The binder in this run, a nanobody, covered a largely helical surface of a four helix bundle protein from Clostridiaceae, possibly one domain of a longer protein. Two stretches of the target's chain and an adjoining loop formed this surface, which mixed aromatic and aliphatic side chains with polar and charged ones.

Target sequence: MVIEKRVTDFDSLFPEDVNQYYDIANKFLNLSTEDHLTAFQISKKAWVLSDRWANIAANAGKLALKEKFNKTDLKDYCYRKYRQMQYIHEFTRMLWNKGEQESREKRIGM

Starting nanobody: QVQLVESGGGLVQAGGSLRLSCAASGSTISDSFMGWYRQAPGKQRELVAAILGDLGIKYADSVKGRFTLSRDNAKNTVYLQMNSLKPEDTAVYYCNVYSGGFYWGQGTQVTVSS

Computed backbone of the complex, before any changes:
Amino acid sequence: MVIEKRVTDFDSLFPEDVNQYYDIANKFLNLSTEDHLTAFQISKKAWVLSDRWANIAANAGKLALKEKFNKTDLKDYCYRKYRQMQYIHEFTRMLWNKGEQESREKRIGM
Amino acid sequence: QVQLVESGGGLVQAGGSLRLSCAASGSTISDSFMGWYRQAPGKQRELVAAILGDLGIKYADSVKGRFTLSRDNAKNTVYLQMNSLKPEDTAVYYCNVYSGGFYWGQGTQVTVSS
Repeated sequence: MVIEKRVTDFDSLFPEDVNQYYDIANKFLNLSTEDHLTAFQISKKAWVLSDRWANIAANAGKLALKEKFNKTDLKDYCYRKYRQMQYIHEFTRMLWNKGEQESREKRIGM
Repeated sequence: QVQLVESGGGLVQAGGSLRLSCAASGSTISDSFMGWYRQAPGKQRELVAAILGDLGIKYADSVKGRFTLSRDNAKNTVYLQMNSLKPEDTAVYYCNVYSGGFYWGQGTQVTVSS
């Protein structure tokens, strides 16, 4: 039971943003790729949260100095959260765009 | 700069199997978000499968149970094992990674004949 608290448990520094991160990630993992409306909703939330994580990452160096964490480890952690939200955003945006294209095709009777 | 090299595509009969590889350089993939997309002629590029860092693997509904995505961190490579192939799987398959933006490979053709 040895918890080395440097690189492996930064979640506690950002409790609200980490909670939103896991909420979005769990919804995405459970998303059916045919559920284009839910994909749209997830895409919007992931975009907003990716912007927040970009700002957190931009300030990670100052926080690491203030709290005496390894700067590289904290920056990498924050960038991982940002990149994950961006990927979820782009993937769900592709799902929603596919749904919009299919609906347009049905209305045209093509 | 991230560079992606896909391989393993080809012609196969329906019911057959192929294994695609995507070797990455310029970024370590163990914490990266990598995936496979495909594009058939006249259609939009669509997700096939993706590894979401440590969160898990997401599959398109149309390939669940037939395709398996895996990662070899030592070789900085992801693999897509495609079983029970169908003609509708015919497409150019693209590997991608997200690292400050999406980086795409040049694609590998998969053609499934009936």

The structures and outcomes are all computational predictions, and no effect on binding was measured experimentally. Residues are numbered sequentially along each chain, not by an antibody scheme. Each mutant was made from, and compared with, the baseline, the best design up to that point. The first baseline was the starting nanobody, which the modeling could not place reliably on the target.

## Asp31Ser and Phe102Tyr

The first mutant combined Asp31Ser in CDR1 with Phe102Tyr in CDR3, where neither original residue had dependable contacts. It ranked about level with the baseline and was set aside. Removing a charge and adding a hydroxyl left the binder's placement uncertain.

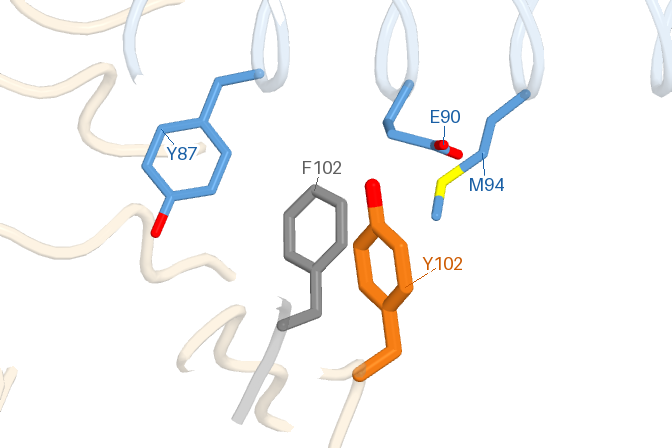
Phe102Tyr near target Tyr87, Glu90 and Met94, with the old side chain in gray, the new one in orange and target residues in blue. Each close-up shows one of several predicted models, with close polar atoms joined by dashes; the discussion ignores those that don't recur across predictions.

## Phe33Arg

Phe33Arg replaced a CDR1 aromatic ring, whose partners were unknown, with a positive side chain. The ranking hardly moved, so the baseline stayed. Arg33 hydrogen-bonded to target Gln84 and packed against Gln84 and Tyr87, but it also lay near the target's Arg83, and repulsion may have offset those contacts.

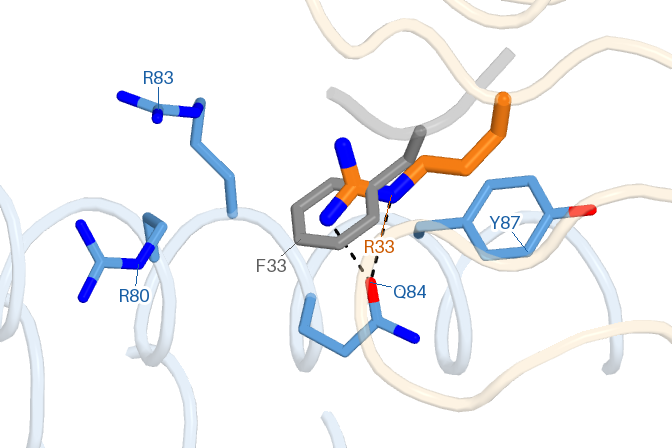
Phe33Arg with target Arg80, Arg83, Gln84 and Tyr87.

## Ala50Ser and Lys58Arg

Two CDR2 residues without established contacts changed together, through Ala50Ser and Lys58Arg. This mutant ranked worse and was dropped. One mutation added polarity and the other kept a positive charge, but with no reliable pose, neither could be singled out.

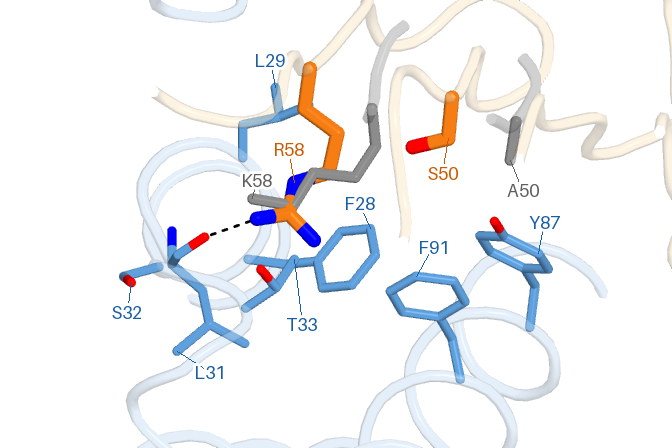
Ala50Ser and Lys58Arg near target Phe28, Leu29, Leu31, Thr33 and Phe91.

## Asn96Asp and Gly100Asn

Asn96Asp and Gly100Asn altered CDR3, whose position on the target was still undefined. The pair made no real difference to the ranking and was not kept. Neither new side chain touched the target consistently, which may explain the lack of effect.

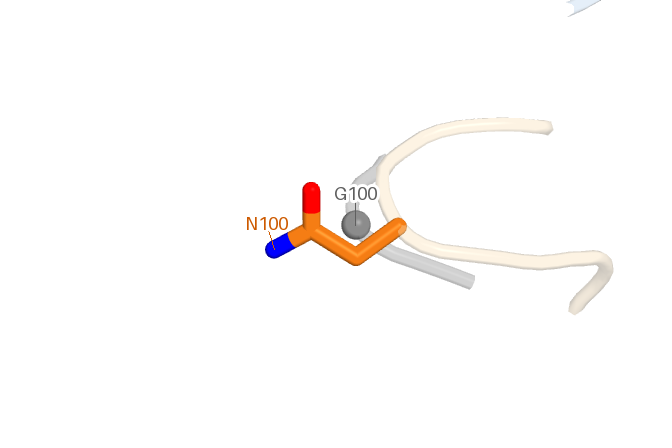
Gly100Asn, with the old binder laid onto the new pose and no target residue close enough to draw.

## Phe33Arg and Phe102Tyr

Phe33Arg and Phe102Tyr were next combined in the starting nanobody, where neither phenylalanine had a known partner. The result ranked worse, and the baseline held. Each mutation had appeared in a neutral mutant before, but this combination lacked a credible pose, so contacts could not explain the decline.

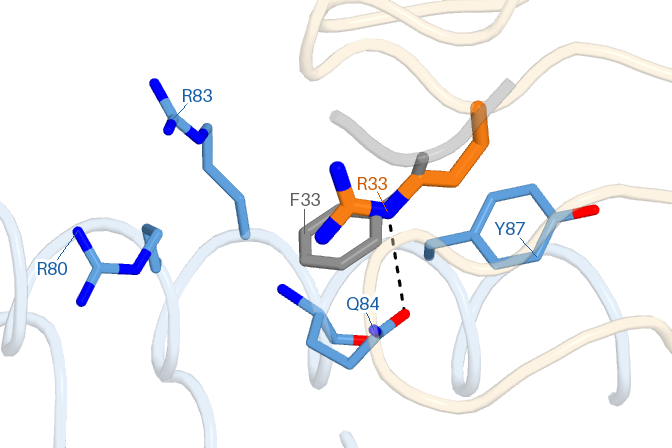
Phe33Arg beside target Arg80, Arg83, Gln84 and Tyr87.

## Leu55Val

Leu55Val shortened a hydrophobic CDR2 side chain that had no defined contacts yet. With the ranking essentially unchanged, leucine stayed. The pose was still unresolved, so little could be learned about the position.

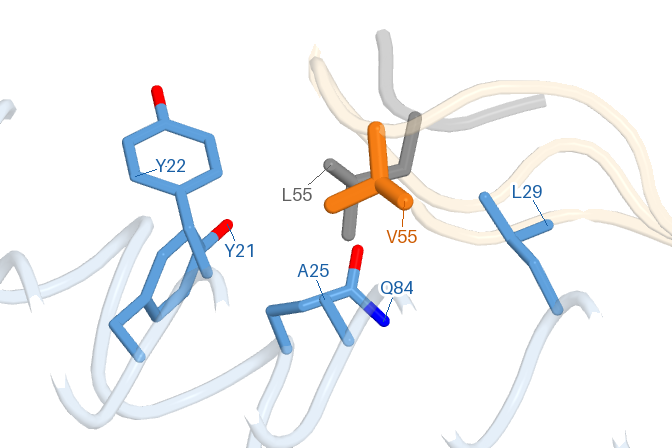
Leu55Val near target Tyr21, Tyr22, Ala25 and Leu29.

## Lys58Phe

Lys58Phe exchanged a flexible, charged CDR2 residue of uncertain placement for an aromatic one. The mutant ranked better and became the baseline. The binder now had a defined pose, with Phe58 resting on target Phe28, Leu29, Leu31 and Thr33. This largely nonpolar patch probably suited a ring better than lysine or arginine, whose charges are costly to bury.

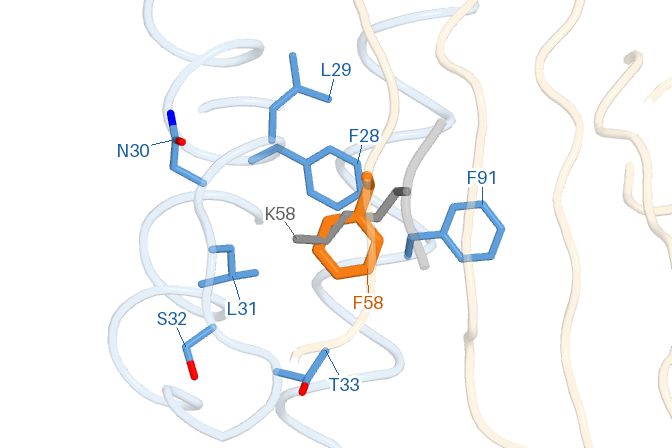
Lys58Phe with target Phe28, Leu29, Leu31 and Thr33.

## Asp31Asn and Leu55Phe

Asp31Asn and Leu55Phe came next. In the new baseline, Asp31 packed against target Arg80 and formed a salt bridge with Arg83, while Leu55 lay against Tyr21 and Tyr22. The double mutant ranked worse and was discarded. Its pose was no longer dependable; either the lost negative charge or the bulkier ring could have been responsible.

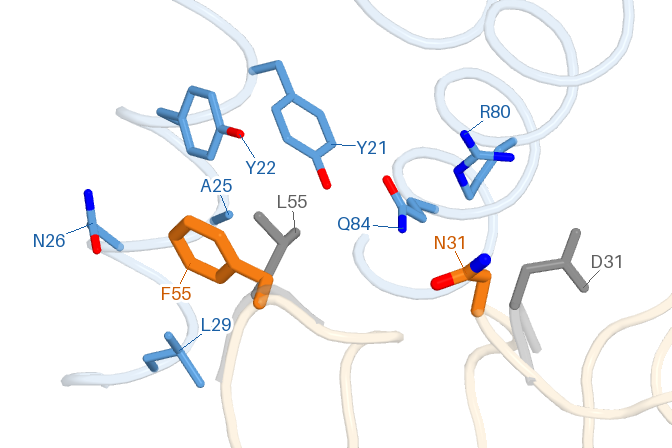
Asp31Asn and Leu55Phe near target Tyr21, Tyr22, Arg80 and Gln84.

## Phe33Ser

Phe33Ser removed a ring that had been lying against target Gln84 and Tyr87. It ranked better, and Ser33 joined Phe58 in the baseline. The serine hydrogen-bonded to Gln84 while still touching Tyr87. The binder's Asn96 and Gly35 backbone gained hydrogen bonds to Tyr87, although its Phe102 lost contact with target Phe91. A small, neutral residue plausibly gave Tyr87 room and satisfied Gln84 without arginine's charge.

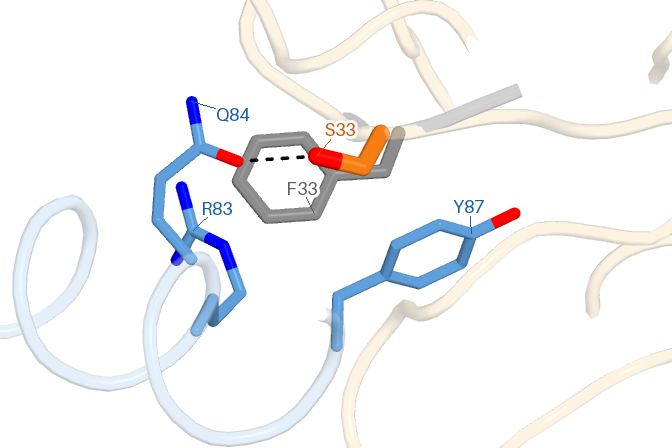
Phe33Ser with target Arg83, Gln84 and Tyr87.

## Leu52Trp and Phe58Pro

Leu52Trp and Phe58Pro changed neighboring parts of the CDR2 interface. Leu52 had contacted target Phe28, Leu29 and Ile88, and Phe58 had covered Phe28, Leu29, Leu31 and Thr33. The mutant ranked far worse and was rejected. No trustworthy pose remained. Tryptophan may have crowded the site, and proline may have strained the backbone while giving up the ring's contacts, but these effects could not be separated.

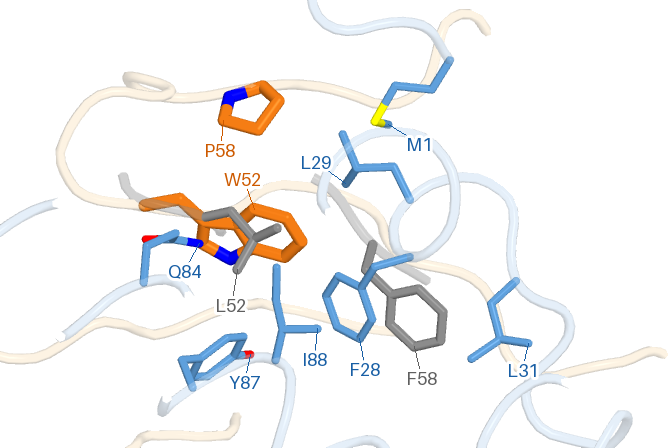
Leu52Trp and Phe58Pro near target Phe28, Leu29, Leu31 and Ile88.

## Met34Tyr and Phe102Tyr

Met34Tyr altered a CDR1 residue that only grazed target Tyr87, and Phe102Tyr one that packed against Tyr87 and Glu90. Together they ranked on a par with the baseline and were not adopted. Tyr34 remained peripheral. Tyr102 kept Glu90 but traded the Tyr87 contact for a hydrogen bond to the target's Gln86 backbone, perhaps an even exchange.

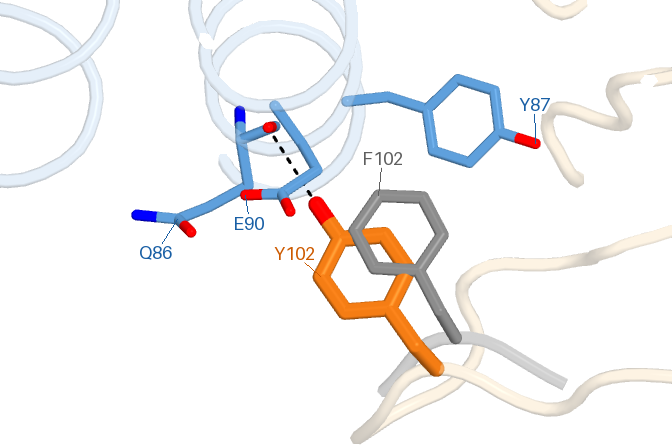
Phe102Tyr with target Gln86, Tyr87 and Glu90.

## Leu52Asn

Leu52Asn put a polar residue of similar size where leucine had met target Phe28, Leu29 and Ile88. On its own, this mutation ranked far worse, so Leu52 was retained. The binder lost its defined pose, probably because an amide gives up water and finds few hydrogen-bond partners among such nonpolar neighbors.

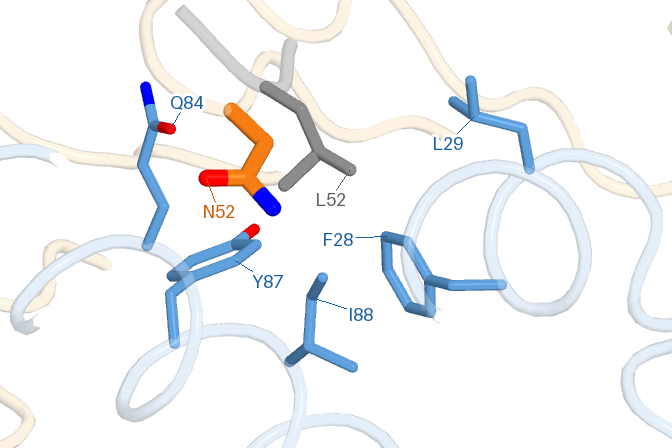
Leu52Asn near target Phe28, Leu29 and Ile88.

## Tyr98Pro and Gly100Asp

In CDR3, Tyr98Pro was paired with Gly100Asp. Tyr98 had lain along target Arg83, Gln86 and Tyr87, whereas Gly100 had no lasting contact. The pair ranked better, and both mutations were carried forward.

Pro98 sat on a different patch, made of Tyr87, Glu90 and Phe91, while Asp100 made no consistent contact. The binder's Leu52 gained target Gln84, its Phe58 lost Leu29, and the hydrogen bonds from Gly35 and Asn96 to Tyr87 disappeared. Proline may have stiffened the loop and fitted against the aromatic rings, but the gain could not be assigned to either mutation alone.

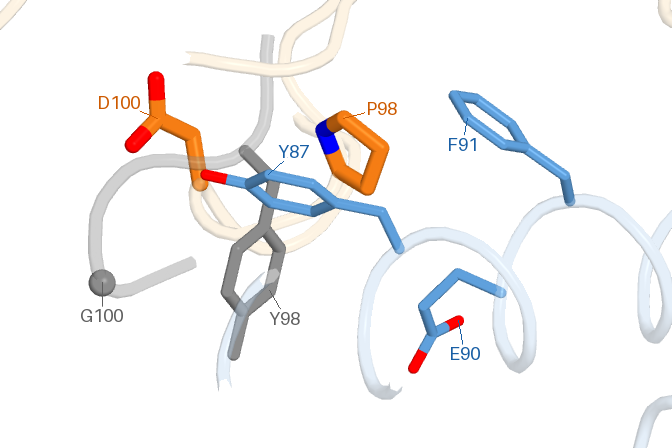
Tyr98Pro and Gly100Asp with target Tyr87, Glu90 and Phe91, the old binder laid onto the new pose.

## Phe58Ala

Phe58Ala cut back the side chain that now touched target Phe28, Leu31 and Thr33. It ranked far worse, and the ring was kept. Ala58 reached only Phe28, the binder shifted, and its Pro98 lost target Phe91. Renewed contacts with target Tyr87 did not compensate, suggesting that position 58 needed enough nonpolar surface to span its patch.

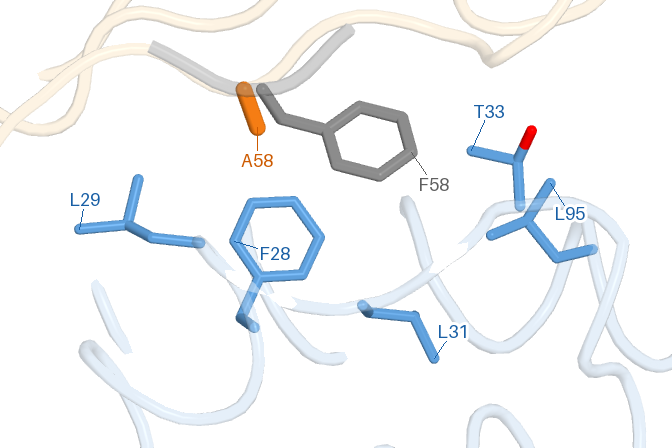
Phe58Ala with target Phe28, Leu29, Leu31 and Thr33.

## Pro98Trp

Pro98Trp placed a large aromatic residue where proline had contacted target Tyr87, Glu90 and Phe91. The mutant ranked worse and went no further. Like the original tyrosine, Trp98 lay along Arg83, Gln86 and Tyr87. The pose moved, separating binder Leu52 from target Gln84 and loosening binder Asp61 from target Thr33. Despite new backbone hydrogen bonds to Tyr87, the arrangement around proline appeared preferable.

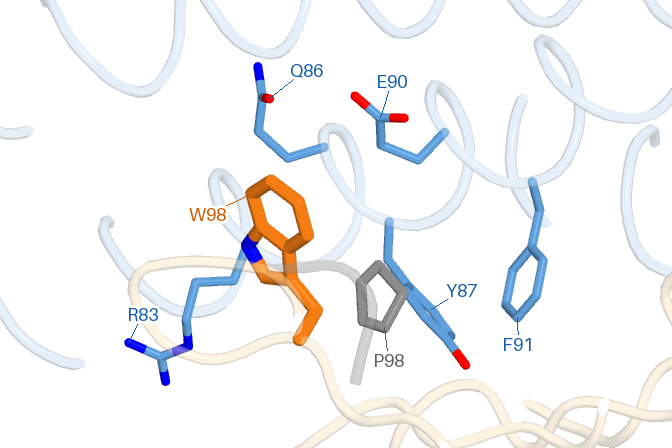
Pro98Trp with target Arg83, Gln86, Tyr87, Glu90 and Phe91.

## Gly56Glu

Gly56Glu added a charged side chain at a CDR2 position that just brushed target Leu29. Far worse in the ranking, the mutant was abandoned. It had no reliable pose to show why. Glutamate may have been unwelcome beside a leucine, or the loop may have needed a backbone conformation that glycine adopts most easily.

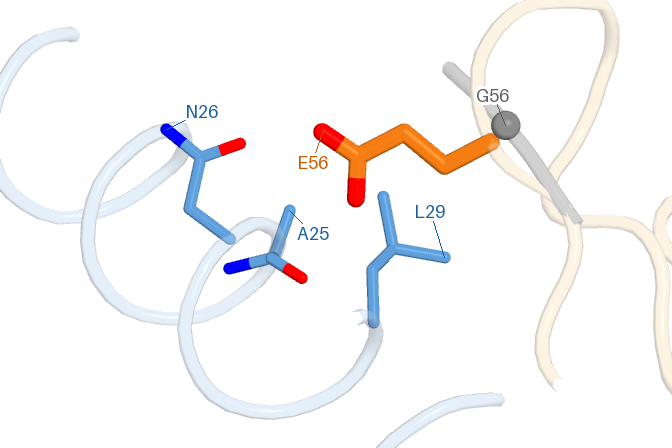
Gly56Glu near target Ala25, Asn26 and Leu29, the mutant laid onto the earlier design's pose.

## Pro98Leu

Pro98Leu offered an aliphatic alternative to the proline resting on target Tyr87, Glu90 and Phe91. It ranked far worse, leaving the baseline in place. Leu98 also turned toward Arg83, Gln86 and Tyr87, and binder Leu52 again lost target Gln84. Since leucine fared worse than the larger tryptophan, bulk alone was an unlikely cause. Proline's shape and constrained backbone probably mattered, as only it reached Glu90 and Phe91.

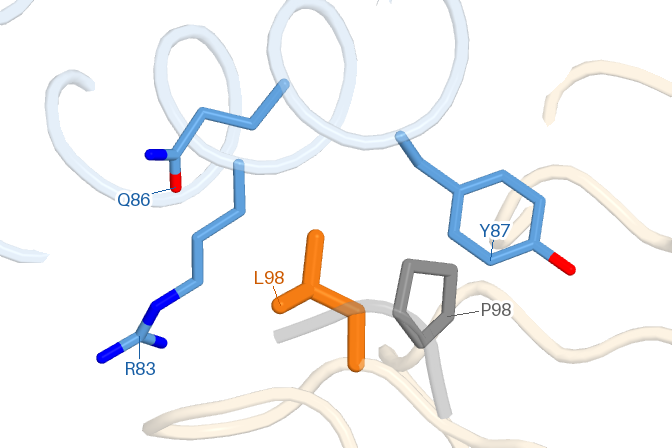
Pro98Leu with target Arg83, Gln86 and Tyr87, the old binder laid onto the new pose.

## Asp31Phe and Leu52Thr

Asp31Phe was combined with Leu52Thr. By now Asp31 only skimmed target Arg80, while Leu52 was surrounded by Phe28, Leu29, Gln84, Ile88 and Phe91. This mutant ranked worse and was not taken up. Phe31 made slight contact with Arg83 and Tyr87. Thr52 kept Phe28 and Phe91 and hydrogen-bonded to Gln84 through its backbone, but lost Leu29 and Ile88. Poorer hydrophobic filling was a plausible cause, though Phe31 may have contributed.

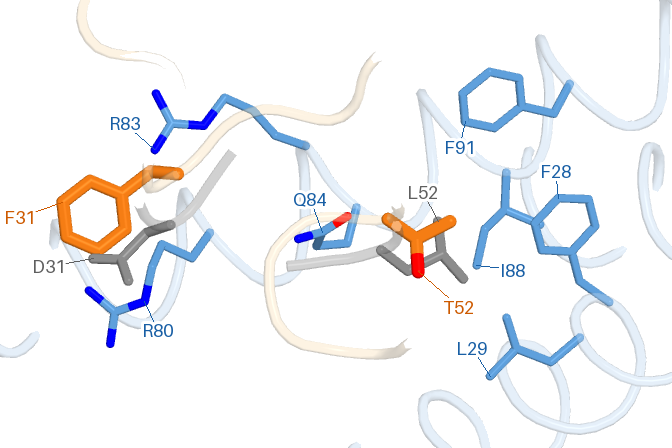
Asp31Phe and Leu52Thr with target Phe28, Leu29, Arg83, Gln84, Ile88 and Phe91.

## Leu55Tyr

Leu55Tyr enlarged the residue nestled against target Tyr21 and Tyr22. The ranking was far worse, so leucine remained. Tyr55 left Tyr21, spread across Tyr22, Ala25, Asn26 and Leu29, and hydrogen-bonded to Asn26. These broader contacts did not explain the decline, although leaving Tyr21 may have been costly.

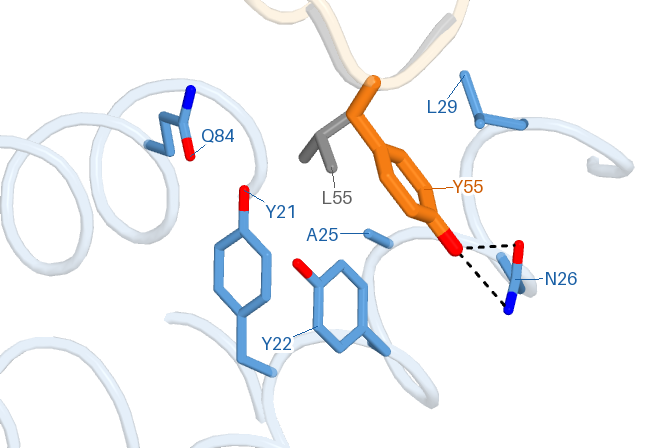
Leu55Tyr with target Tyr21, Tyr22, Ala25, Asn26 and Leu29.

## The resulting design

The best design carried Phe33Ser, Lys58Phe, Tyr98Pro and Gly100Asp. It ranked far better than the starting nanobody in predicted binding, and its interface was modeled with confidence.

Final nanobody: QVQLVESGGGLVQAGGSLRLSCAASGSTISDSSMGWYRQAPGKQRELVAAILGDLGIFYADSVKGRFTLSRDNAKNTVYLQMNSLKPEDTAVYYCNVPSDGFYWGQGTQVTVSS

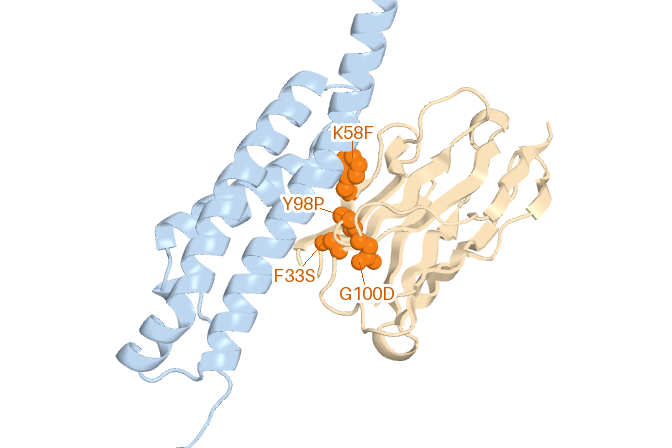
The whole final complex, with the target in pale blue, the binder in pale orange and side chains that differ from the start as orange spheres.

## What the target wanted

The predictions favored a hydrophobic CDR2, with phenylalanine at binder position 58 over target Phe28, Leu31 and Thr33, leucine at 52 among Phe28, Leu29, Ile88 and Phe91, and leucine at 55 against Tyr21 and Tyr22. They also favored a small hydrogen-bonding residue at 33, facing target Gln84, and proline at 98, against Tyr87, Glu90 and Phe91. Asp100 had no demonstrated role of its own.

Unmutated residues completed the modeled interface, though their individual importance was not established. Binder Tyr37, Leu47 and Ala50 packed against target Phe91, Tyr37 and Trp104 against Met94, Phe102 against Glu90, and Gln44 against Gln101. Binder Glu46 formed a salt bridge with target Lys98, and Asp61 hydrogen-bonded to Ser32 and Thr33.

The predictions argued against a polar residue at binder position 52, a small or positive one at 58, tyrosine at 55, glutamate at 56, and leucine or tryptophan at 98. Extra hydrogen bonds repeatedly appeared in mutants that ranked worse, so the predictions favored preserving the nonpolar fit over adding polar contacts at its expense.